# Fitting a minibinder to an XRE family regulator

How does a small helical protein hold on to a greasy patch bordered by charges and exposed backbone? That is the problem posed by this site on an XRE family transcriptional regulator from Pelosinus. The target's L45, V48, V49, I59 and L63 offer nonpolar surface. Around them lie the acidic E46, D53 and D60, the basic R65, and a loop running from Q42 to S44.

Target sequence: MKQFGQNLQKLRTNNNMTQEDLGKLLNVSQSTIAYYESGKKQPSLETVVVIADYFRVSIDYLLDRIGSFINPALQTTGLSQENLDLLGRLNNLTDTDRKEIESYIQFKERSKK

Starting binder, 81 residues: SKDEAEKIKRIREIRPLLPYAREQRKIFKKEGVINDKEYDEIEELIQKAGKSGEKADLRRMIKVVDKAYDKYMAKLEAEEQ

Predicted complex (target, then binder):
């Protein structure tokens, strides 16, 4: 099953939307949404952009697992899905915010000696 | 420098779209929706969008790829008839 379809289904259900509701949003049929979620049809480039913007997620998250896009070896490292999602969220932050998070990580690492 | 920072940001945001466009381009070629010339032209558009970070290059890439996508969808619908 394509990762896009699984991610779309999670985004839709987490927002309490039916396939019909999402179809109205994207101006496509309910059956088209069902095809996207099952992986039987792939969306156009514009549709990918619209979905990512509406749900406020990165195209990275929507299309692929972040590890596989950046470095396929990350998928084989045994990292949990939660950690892979966290990496994607970090990638979407500003450089300033990312540096603040890095500083907090360094603080915690020093505290754990 | 502000313009450069915004271009870098756009490149990072659209980077995952580029492999997806390449996957679709291969499908369109295999299914006869685009010819060899169109196949190469789409790759050039993909490379330019990824390199420049310009909104116009991104829009041009999306427009051309999605035009081929529409032909592909119409082909699939006709075959279901």
């Amino acid at each position: 099953m394509k990762q896009f379809g699984q991610n779309l289904q999670k985004l839709r259900t987490n927002n309490n939307m039916t396939q019909e509701d999402l179809g109205k949003l994207l101006n496509v049929s309910q059956s088209t949404i069902a095809y996207y979620e099952s992986g039987k049809k792939q969306p156009s480039l514009e549709t990918v952009v619209v979905i990512a913007d509406y749900f406020r997620v990165s195209i990275d998250y929507l299309l692929d697992r972040i590890g596989s896009f950046i470095n396929p070896a990350l998928q084989t490292t045994g990292l949990s899905q939660e950690n892979l999602d966290l990496l994607g969220r970090l990638n979407n932050l500003t450089d300033t915010d990312r540096k603040e998070i890095e500083s907090y990580i360094q603080f915690k690492e020093r505290s754990k000696k | 420098s502000k313009d450069e920072a915004e271009k870098i940001k756009r490149i990072r945001e659209i980077r995952p779209l580029l492999p997806y466009a390449r996957e679709q381009r291969k499908i369109f070629k295999k299914e006869g929706v685009i010819n060899d010339k169109e196949y190469d032209e789409i790759e050039e558009l993909i490379q330019k969008a990824g390199k420049s970070g310009e909104k116009a290059d991104l829009r041009r890439m999306i427009k051309v790829v999605d035009k081929a996508y529409d032909k592909y969808m119409a082909k699939l619908e006709a075959e279901e008839q």

The binder meets the site with helices 1 and 3. Every structure and outcome here comes from computation, not from measurement. Each variant is built on the best design so far, the current lead, and compared with it. All swaps are in the binder.

## Around target L45 and the neighboring loop

The first variant combines R15I, A49V and V65F. Binder R15 and A49 have no steady contact with the target, while V65 rests against target L45. The combination is predicted to be highly unfavorable for binding. F65 still reaches L45, but the pose shifts: binder Y20, I62 and D66 lose contact with target P43, L45 and S44, respectively, and D66 comes close to the like-charged target E46. That rearrangement may explain the loss, though no single swap can be blamed.

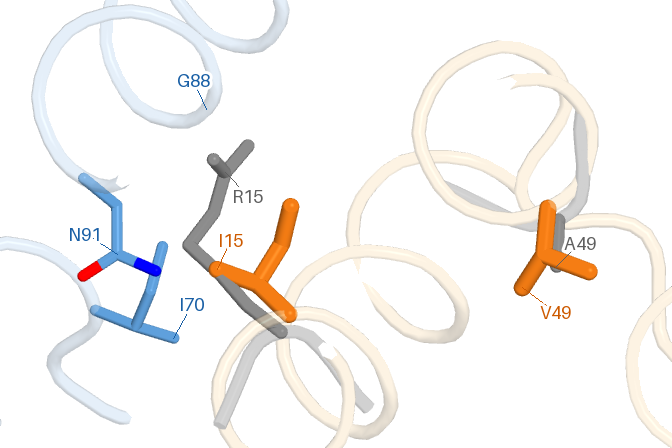
R15I and A49V near target I70, G88 and N91, with the old binder laid onto the new pose; old side chains are gray, new ones orange and target residues blue. Only one of the repeated predictions is pictured each time, with dashes for its possible hydrogen bonds; the discussion ignores those that don't recur across predictions.

V65F appears again, now with I11A and Q24F. Binder I11 makes no steady contact, and Q24 hydrogen-bonds to the backbone of target P43. These substitutions are about neutral with respect to predicted affinity, so the starting design stays. F24 trades the hydrogen bond for contact with target Q42, F65 stays on L45, and binder Y20 loses target V48. Phenylalanine at 65 can apparently be accommodated, at least in this company.

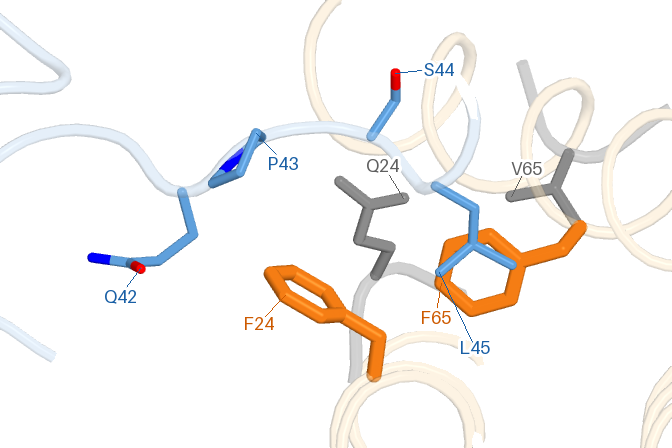
Q24F and V65F with target Q42, P43, S44 and L45.

## Helix 1 along target V49, I59 and D60

Next come R15I, P16W and Q24T. Binder P16 sits against target I59 and D60, Q24 bonds to the P43 backbone, and R15 has no steady partner. There is reason to expect that this set makes binding much weaker. The model cannot place the binder reliably. Tryptophan may be too bulky for proline's spot, but the other swaps could also contribute.

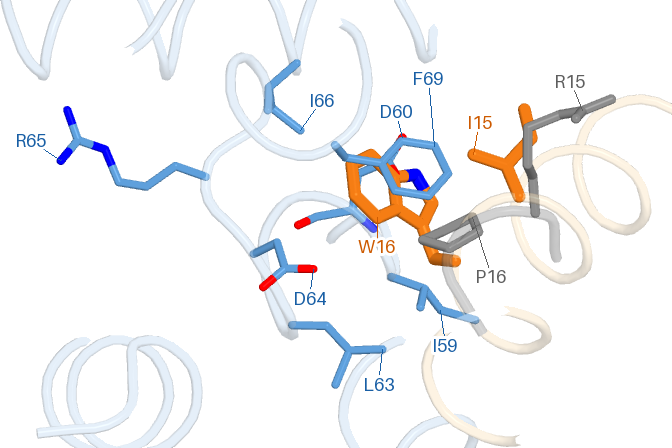
P16W and R15I, laid onto the earlier pose, with target I59, D60, L63 and R65 among the residues drawn.

I14Y changes a single residue that has no steady contact with the target. It is predicted to be favorable for binding, and this variant becomes the current lead. Y14 reaches target V49 and I59, although binder Y69 loses its hydrogen bond to the target S44 backbone. The long aromatic side chain probably covers nonpolar surface that isoleucine leaves open.

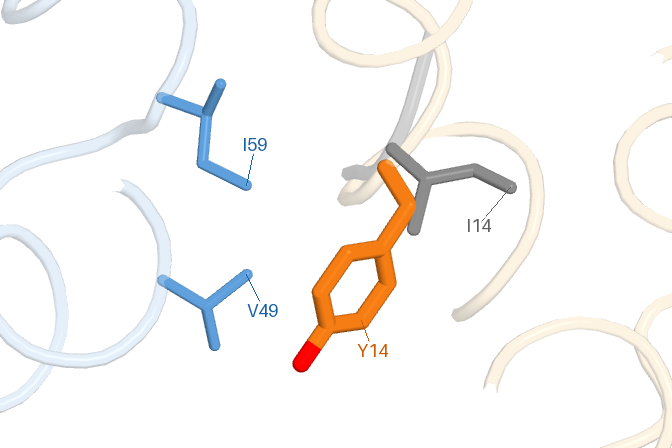
I14Y with target V49 and I59.

P16N replaces the proline lying against target I59 and D60. The substitution reduces predicted affinity and is dropped. N16 keeps both neighbors and adds a hydrogen bond to D60, plus one from its backbone to target R65. Binder L17 also gains target I59, and M61 gains L45. The contacts do not explain the loss, though polar groups must shed water to pair, and new bonds may not repay that cost.

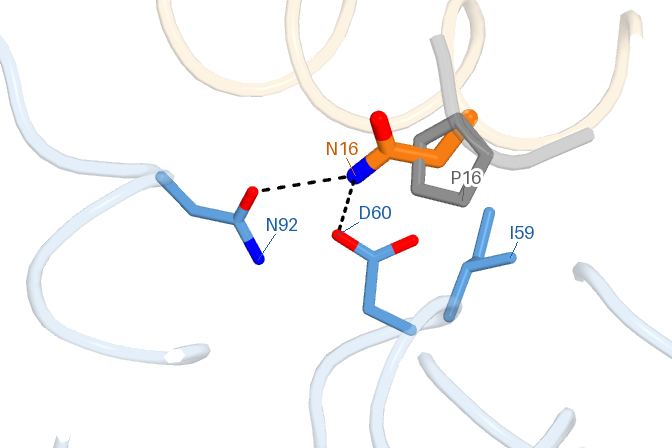
P16N near target I59, D60 and N92, with the old binder laid onto the new pose.

E13V, L17V and E23D arrive together. Binder E13 lies near the like-charged target D53, L17 contacts target L45 and V48, and E23 grazes target R65. There is reason to expect much weaker binding. V13 only brushes I59, V17 keeps L45 but loses V48, and D23 has no steady contact. Binder M61 gains L45, while Y14 loses I59. Thinner coverage of the nonpolar patch plausibly outweighs any relief from removing the repulsion.

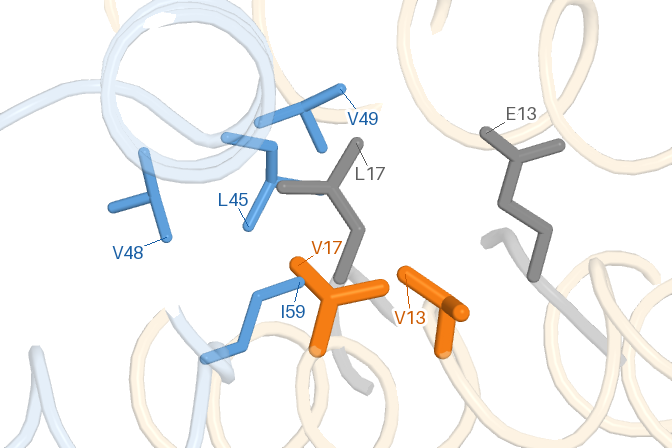
L17V and E13V with target L45, V48, V49 and I59.

Another variant carries E13K, P16A and P19E. Again E13 starts near target D53 and P16 against I59 and D60, while P19 skims target R65. The trio is predicted to be favorable for binding, and all three swaps join Y14 in the current lead. K13 forms a salt bridge with D53, A16 contacts I59, D60 and R65, and E19 still only skims R65. Binder L17 gains target V49 and I59, and M61 gains L45. Better charge matching and a closer fit could both help, but neither is isolated here.

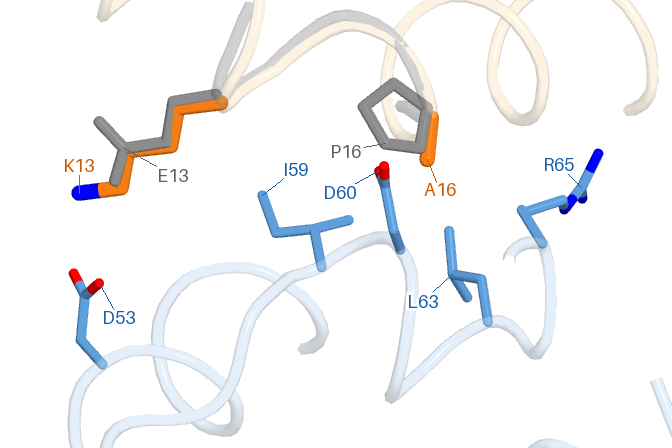
P16A and E13K with target D53, I59, D60, L63 and R65.

L17R alters a residue now nestled among target L45, V48, V49 and I59. The substitution sharply reduces predicted affinity. No dependable binding arrangement emerges, probably because arginine brings a long, charged side chain into nonpolar surroundings.

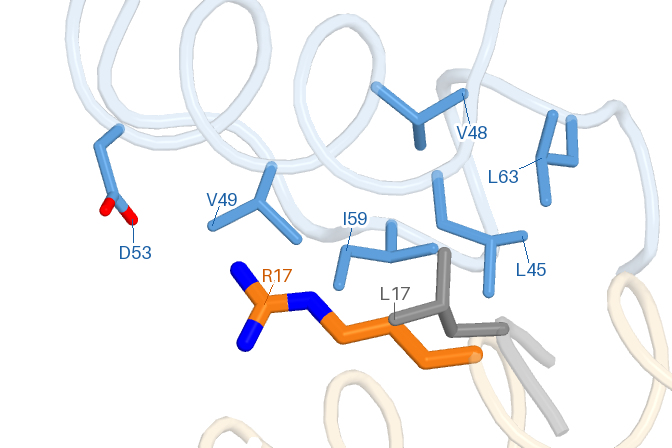
L17R, laid onto the earlier pose, with target L45, V48, V49, D53, I59 and L63.

## Where both helices meet the nonpolar patch

Y14A, R15K and I62V span both helices. Binder Y14 covers target V49 and I59, R15 has no steady contact, and I62 touches target L45 and E46. There is reason to expect that these swaps make binding far weaker. A14 loses its hold on the target, K15 gains none, and V62 keeps the same neighbors. Removing the ring is the likeliest cause, given the earlier result for I14Y alone.

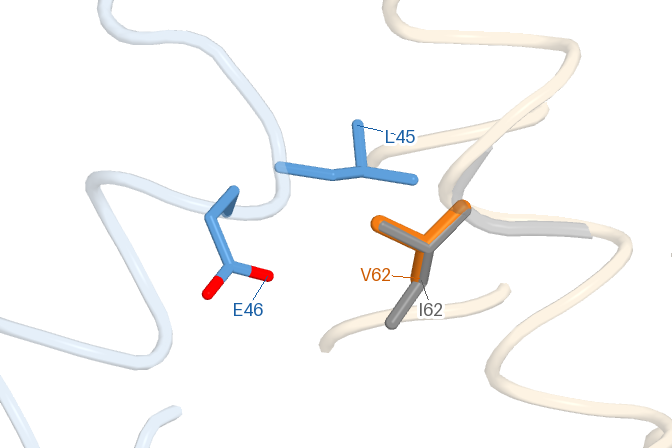
I62V with target L45 and E46, with the old binder laid onto the new pose.

Y20W, V65I and D66Y all change residues that touch target L45. Binder Y20 also contacts target M1, P43, V48 and L63 and hydrogen-bonds to the P43 backbone. D66 touches target S44 and bonds to the backbone of L45 and E46. The set is predicted to be very unfavorable for binding, and the binder's placement becomes uncertain. Every swap adds bulk, so crowding is plausible. Tyrosine also removes a carboxylate well suited to the exposed backbone NH groups at the start of a helix.

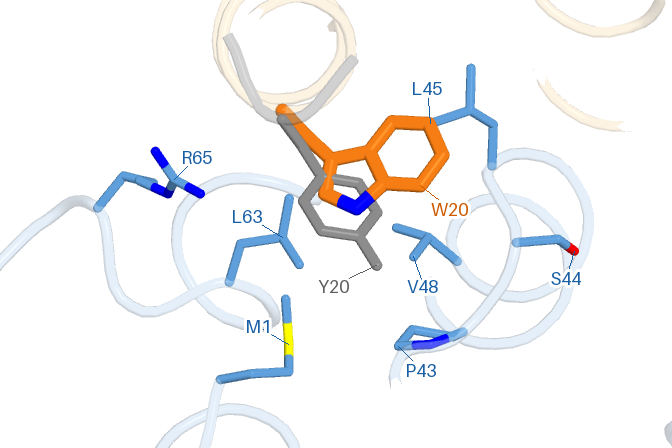
Y20W, laid onto the earlier pose, with target M1, P43, S44, L45, V48, L63 and R65.

## The edges of the site

I27T changes a residue that just grazes target Q42. The substitution is essentially neutral with respect to predicted affinity and is not kept. T27 has no steady contact, while binder M73 picks up target K41. This peripheral position seems to contribute little.

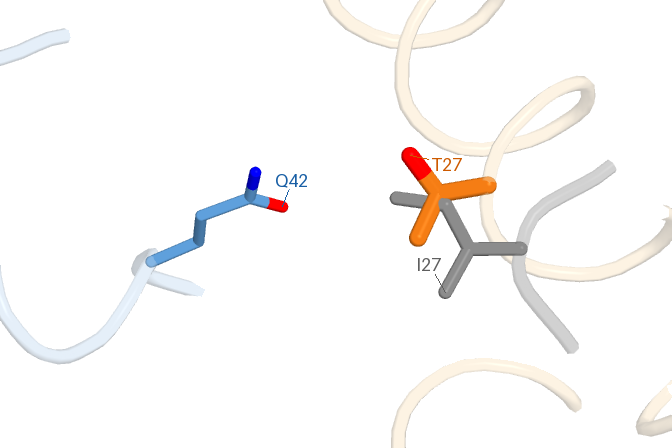
I27T with target Q42.

K13Q replaces the lysine paired with target D53. There is reason to expect that it makes binding neither stronger nor weaker, so the current lead retains K13. Q13 forms no salt bridge and only brushes target I59 and D60. The bridge thus appears dispensable. The earlier gain may owe more to removing glutamate's repulsion, or to the accompanying proline swaps.

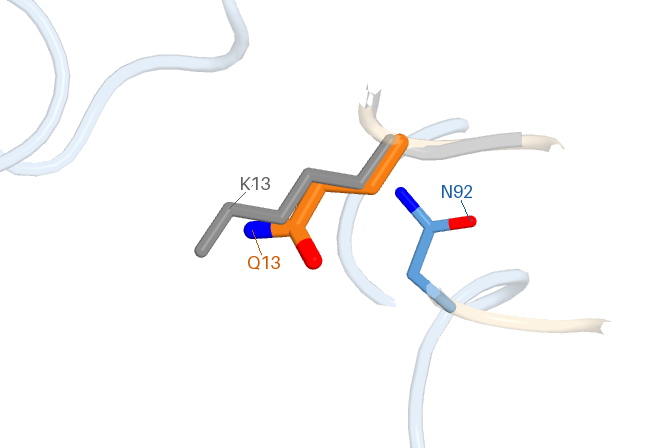
K13Q and target N92, with the old binder laid onto the new pose.

## From the target loop across to R65

Y20T, A21I and D66I affect Y20's broad contact and P43 bond, A21's contact with target L45, and D66's bonds to the target backbone. Together they are predicted to be strongly unfavorable for binding. The model finds no trustworthy fit. Lost coverage at 20, crowding at 21 and lost hydrogen bonding at 66 are all possible causes.

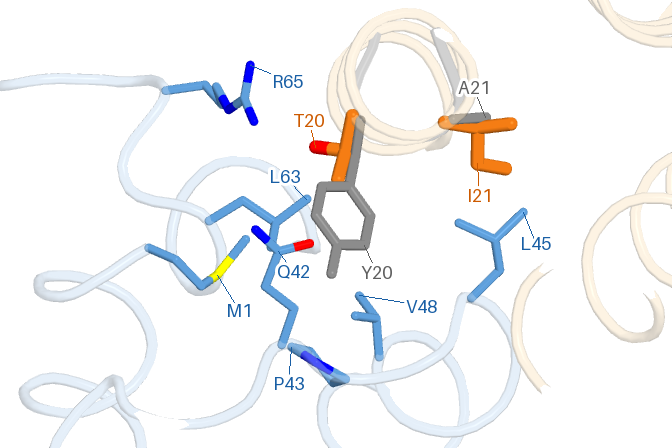
Y20T and A21I, laid onto the earlier pose, with target M1, Q42, P43, L45, V48, L63 and R65.

Y20L changes only the tyrosine that spans target M1, P43, L45, V48 and L63. The substitution leaves predicted affinity about the same, and Y20 stays. L20 retains just L45 and L63 and makes no hydrogen bond to P43. Covering those leucines may be the main job of this position.

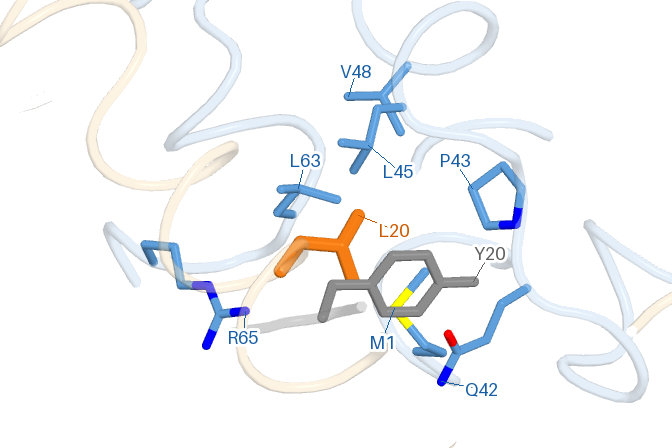
Y20L with target M1, Q42, P43, L45, V48, L63 and R65.

Y14W and I62V are joined by Y69N. Binder Y14 touches target V49 and I59, and I62 touches L45 and E46. Y69 lies along target Q42, P43 and S44, bonding to the Q42 backbone. There is reason to expect weaker binding. W14 makes no steady contact, V62 keeps its neighbors, and N69 only grazes Q42 and S44. Either lost tyrosine could matter, and a larger ring at 14 does not guarantee contact.

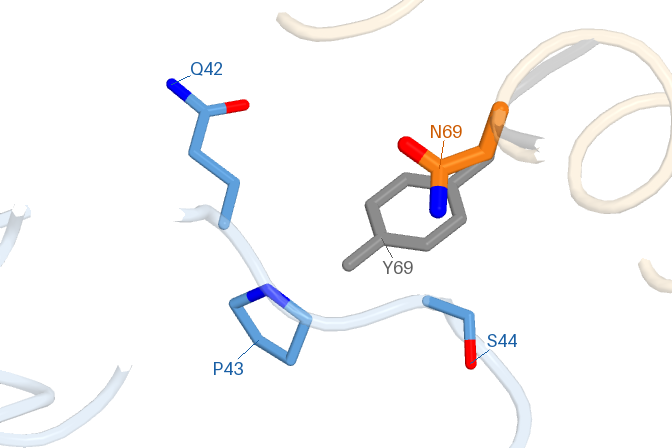
Y69N with target Q42, P43 and S44, with the old binder laid onto the new pose.

A16E replaces the small residue lying against target I59, D60 and R65. It is predicted to be highly unfavorable for binding. E16 touches I59 and D60 and hydrogen-bonds to their backbone, while its own backbone bonds to R65. However, it also sets a negative charge beside D60. Repulsion and the cost of shedding water probably outweigh the new bonds.

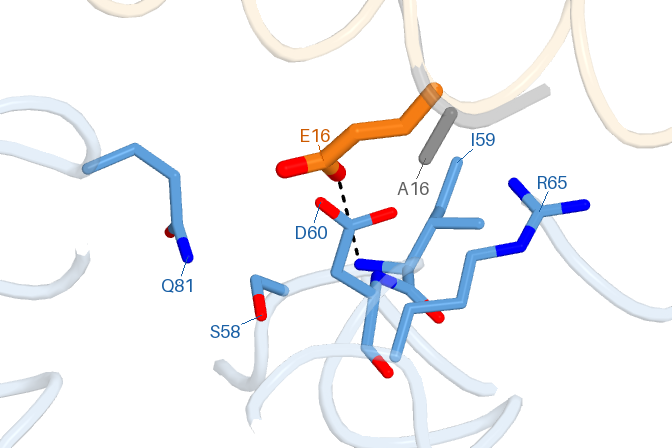
A16E with target S58, I59, D60, R65 and Q81, with the old binder laid onto the new pose.

Y14L, E23D and M61R change Y14 on target V49 and I59, E23 in what is now a salt bridge with target R65, and M61 on target L45. These substitutions greatly reduce predicted affinity. Neither L14 nor R61 holds a steady contact, and D23 merely brushes R65. Binder K13 gains I59, but A16 loses D60 and R65. The damage may well be shared among the swaps.

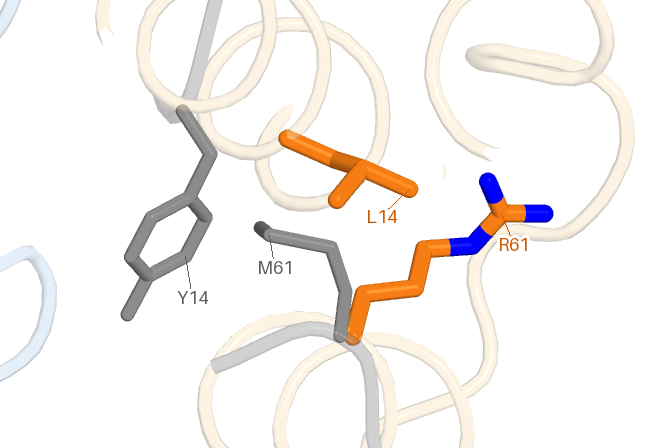
Y14L and M61R, with the old binder laid onto the new pose and no target residue near enough to draw.

## What this target wants from a binder

The best design carries E13K, I14Y, P16A and P19E. It is predicted to bind far better than the starting design, and its interface is modelled with confidence.

Final binder: SKDEAEKIKRIRKYRALLEYAREQRKIFKKEGVINDKEYDEIEELIQKAGKSGEKADLRRMIKVVDKAYDKYMAKLEAEEQ

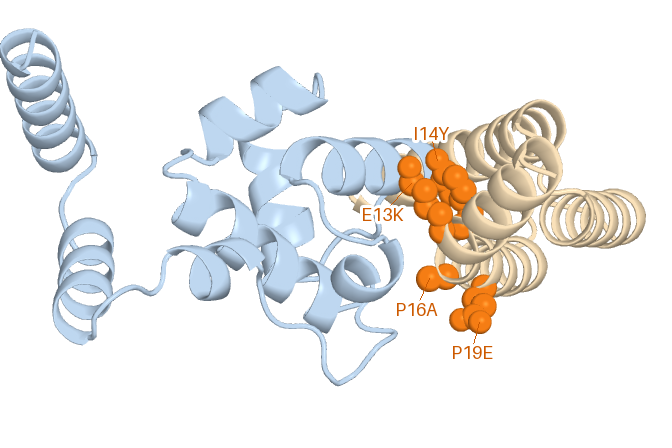
The whole final complex, with the target pale blue, the binder pale orange and side chains that differ from the start as orange spheres.

The predictions favor nonpolar coverage of target L45, V48, V49, I59 and L63. Binder L17 sits at the center, and tyrosine at 14 extends the coverage where isoleucine, alanine, leucine and tryptophan make no steady contact. Position 20 accepts tyrosine or leucine, while A21, M61, I62 and V65 surround target L45.

At the border, the predictions favor a small nonpolar residue at binder position 16 and lysine or glutamine at 13. Binder Q24, D66 and Y69 bond to the target backbone, and E23 pairs with target R65. None of these four is changed alone, so their individual worth is uncertain, although variants that replace D66 or shorten E23 all fare poorly.

The predictions argue against charge at 17, asparagine or glutamate at 16, and added bulk at several positions around target L45 at once. Extra hydrogen bonds are no assurance of improvement when they bring polar groups against the nonpolar patch or an acid beside target D60.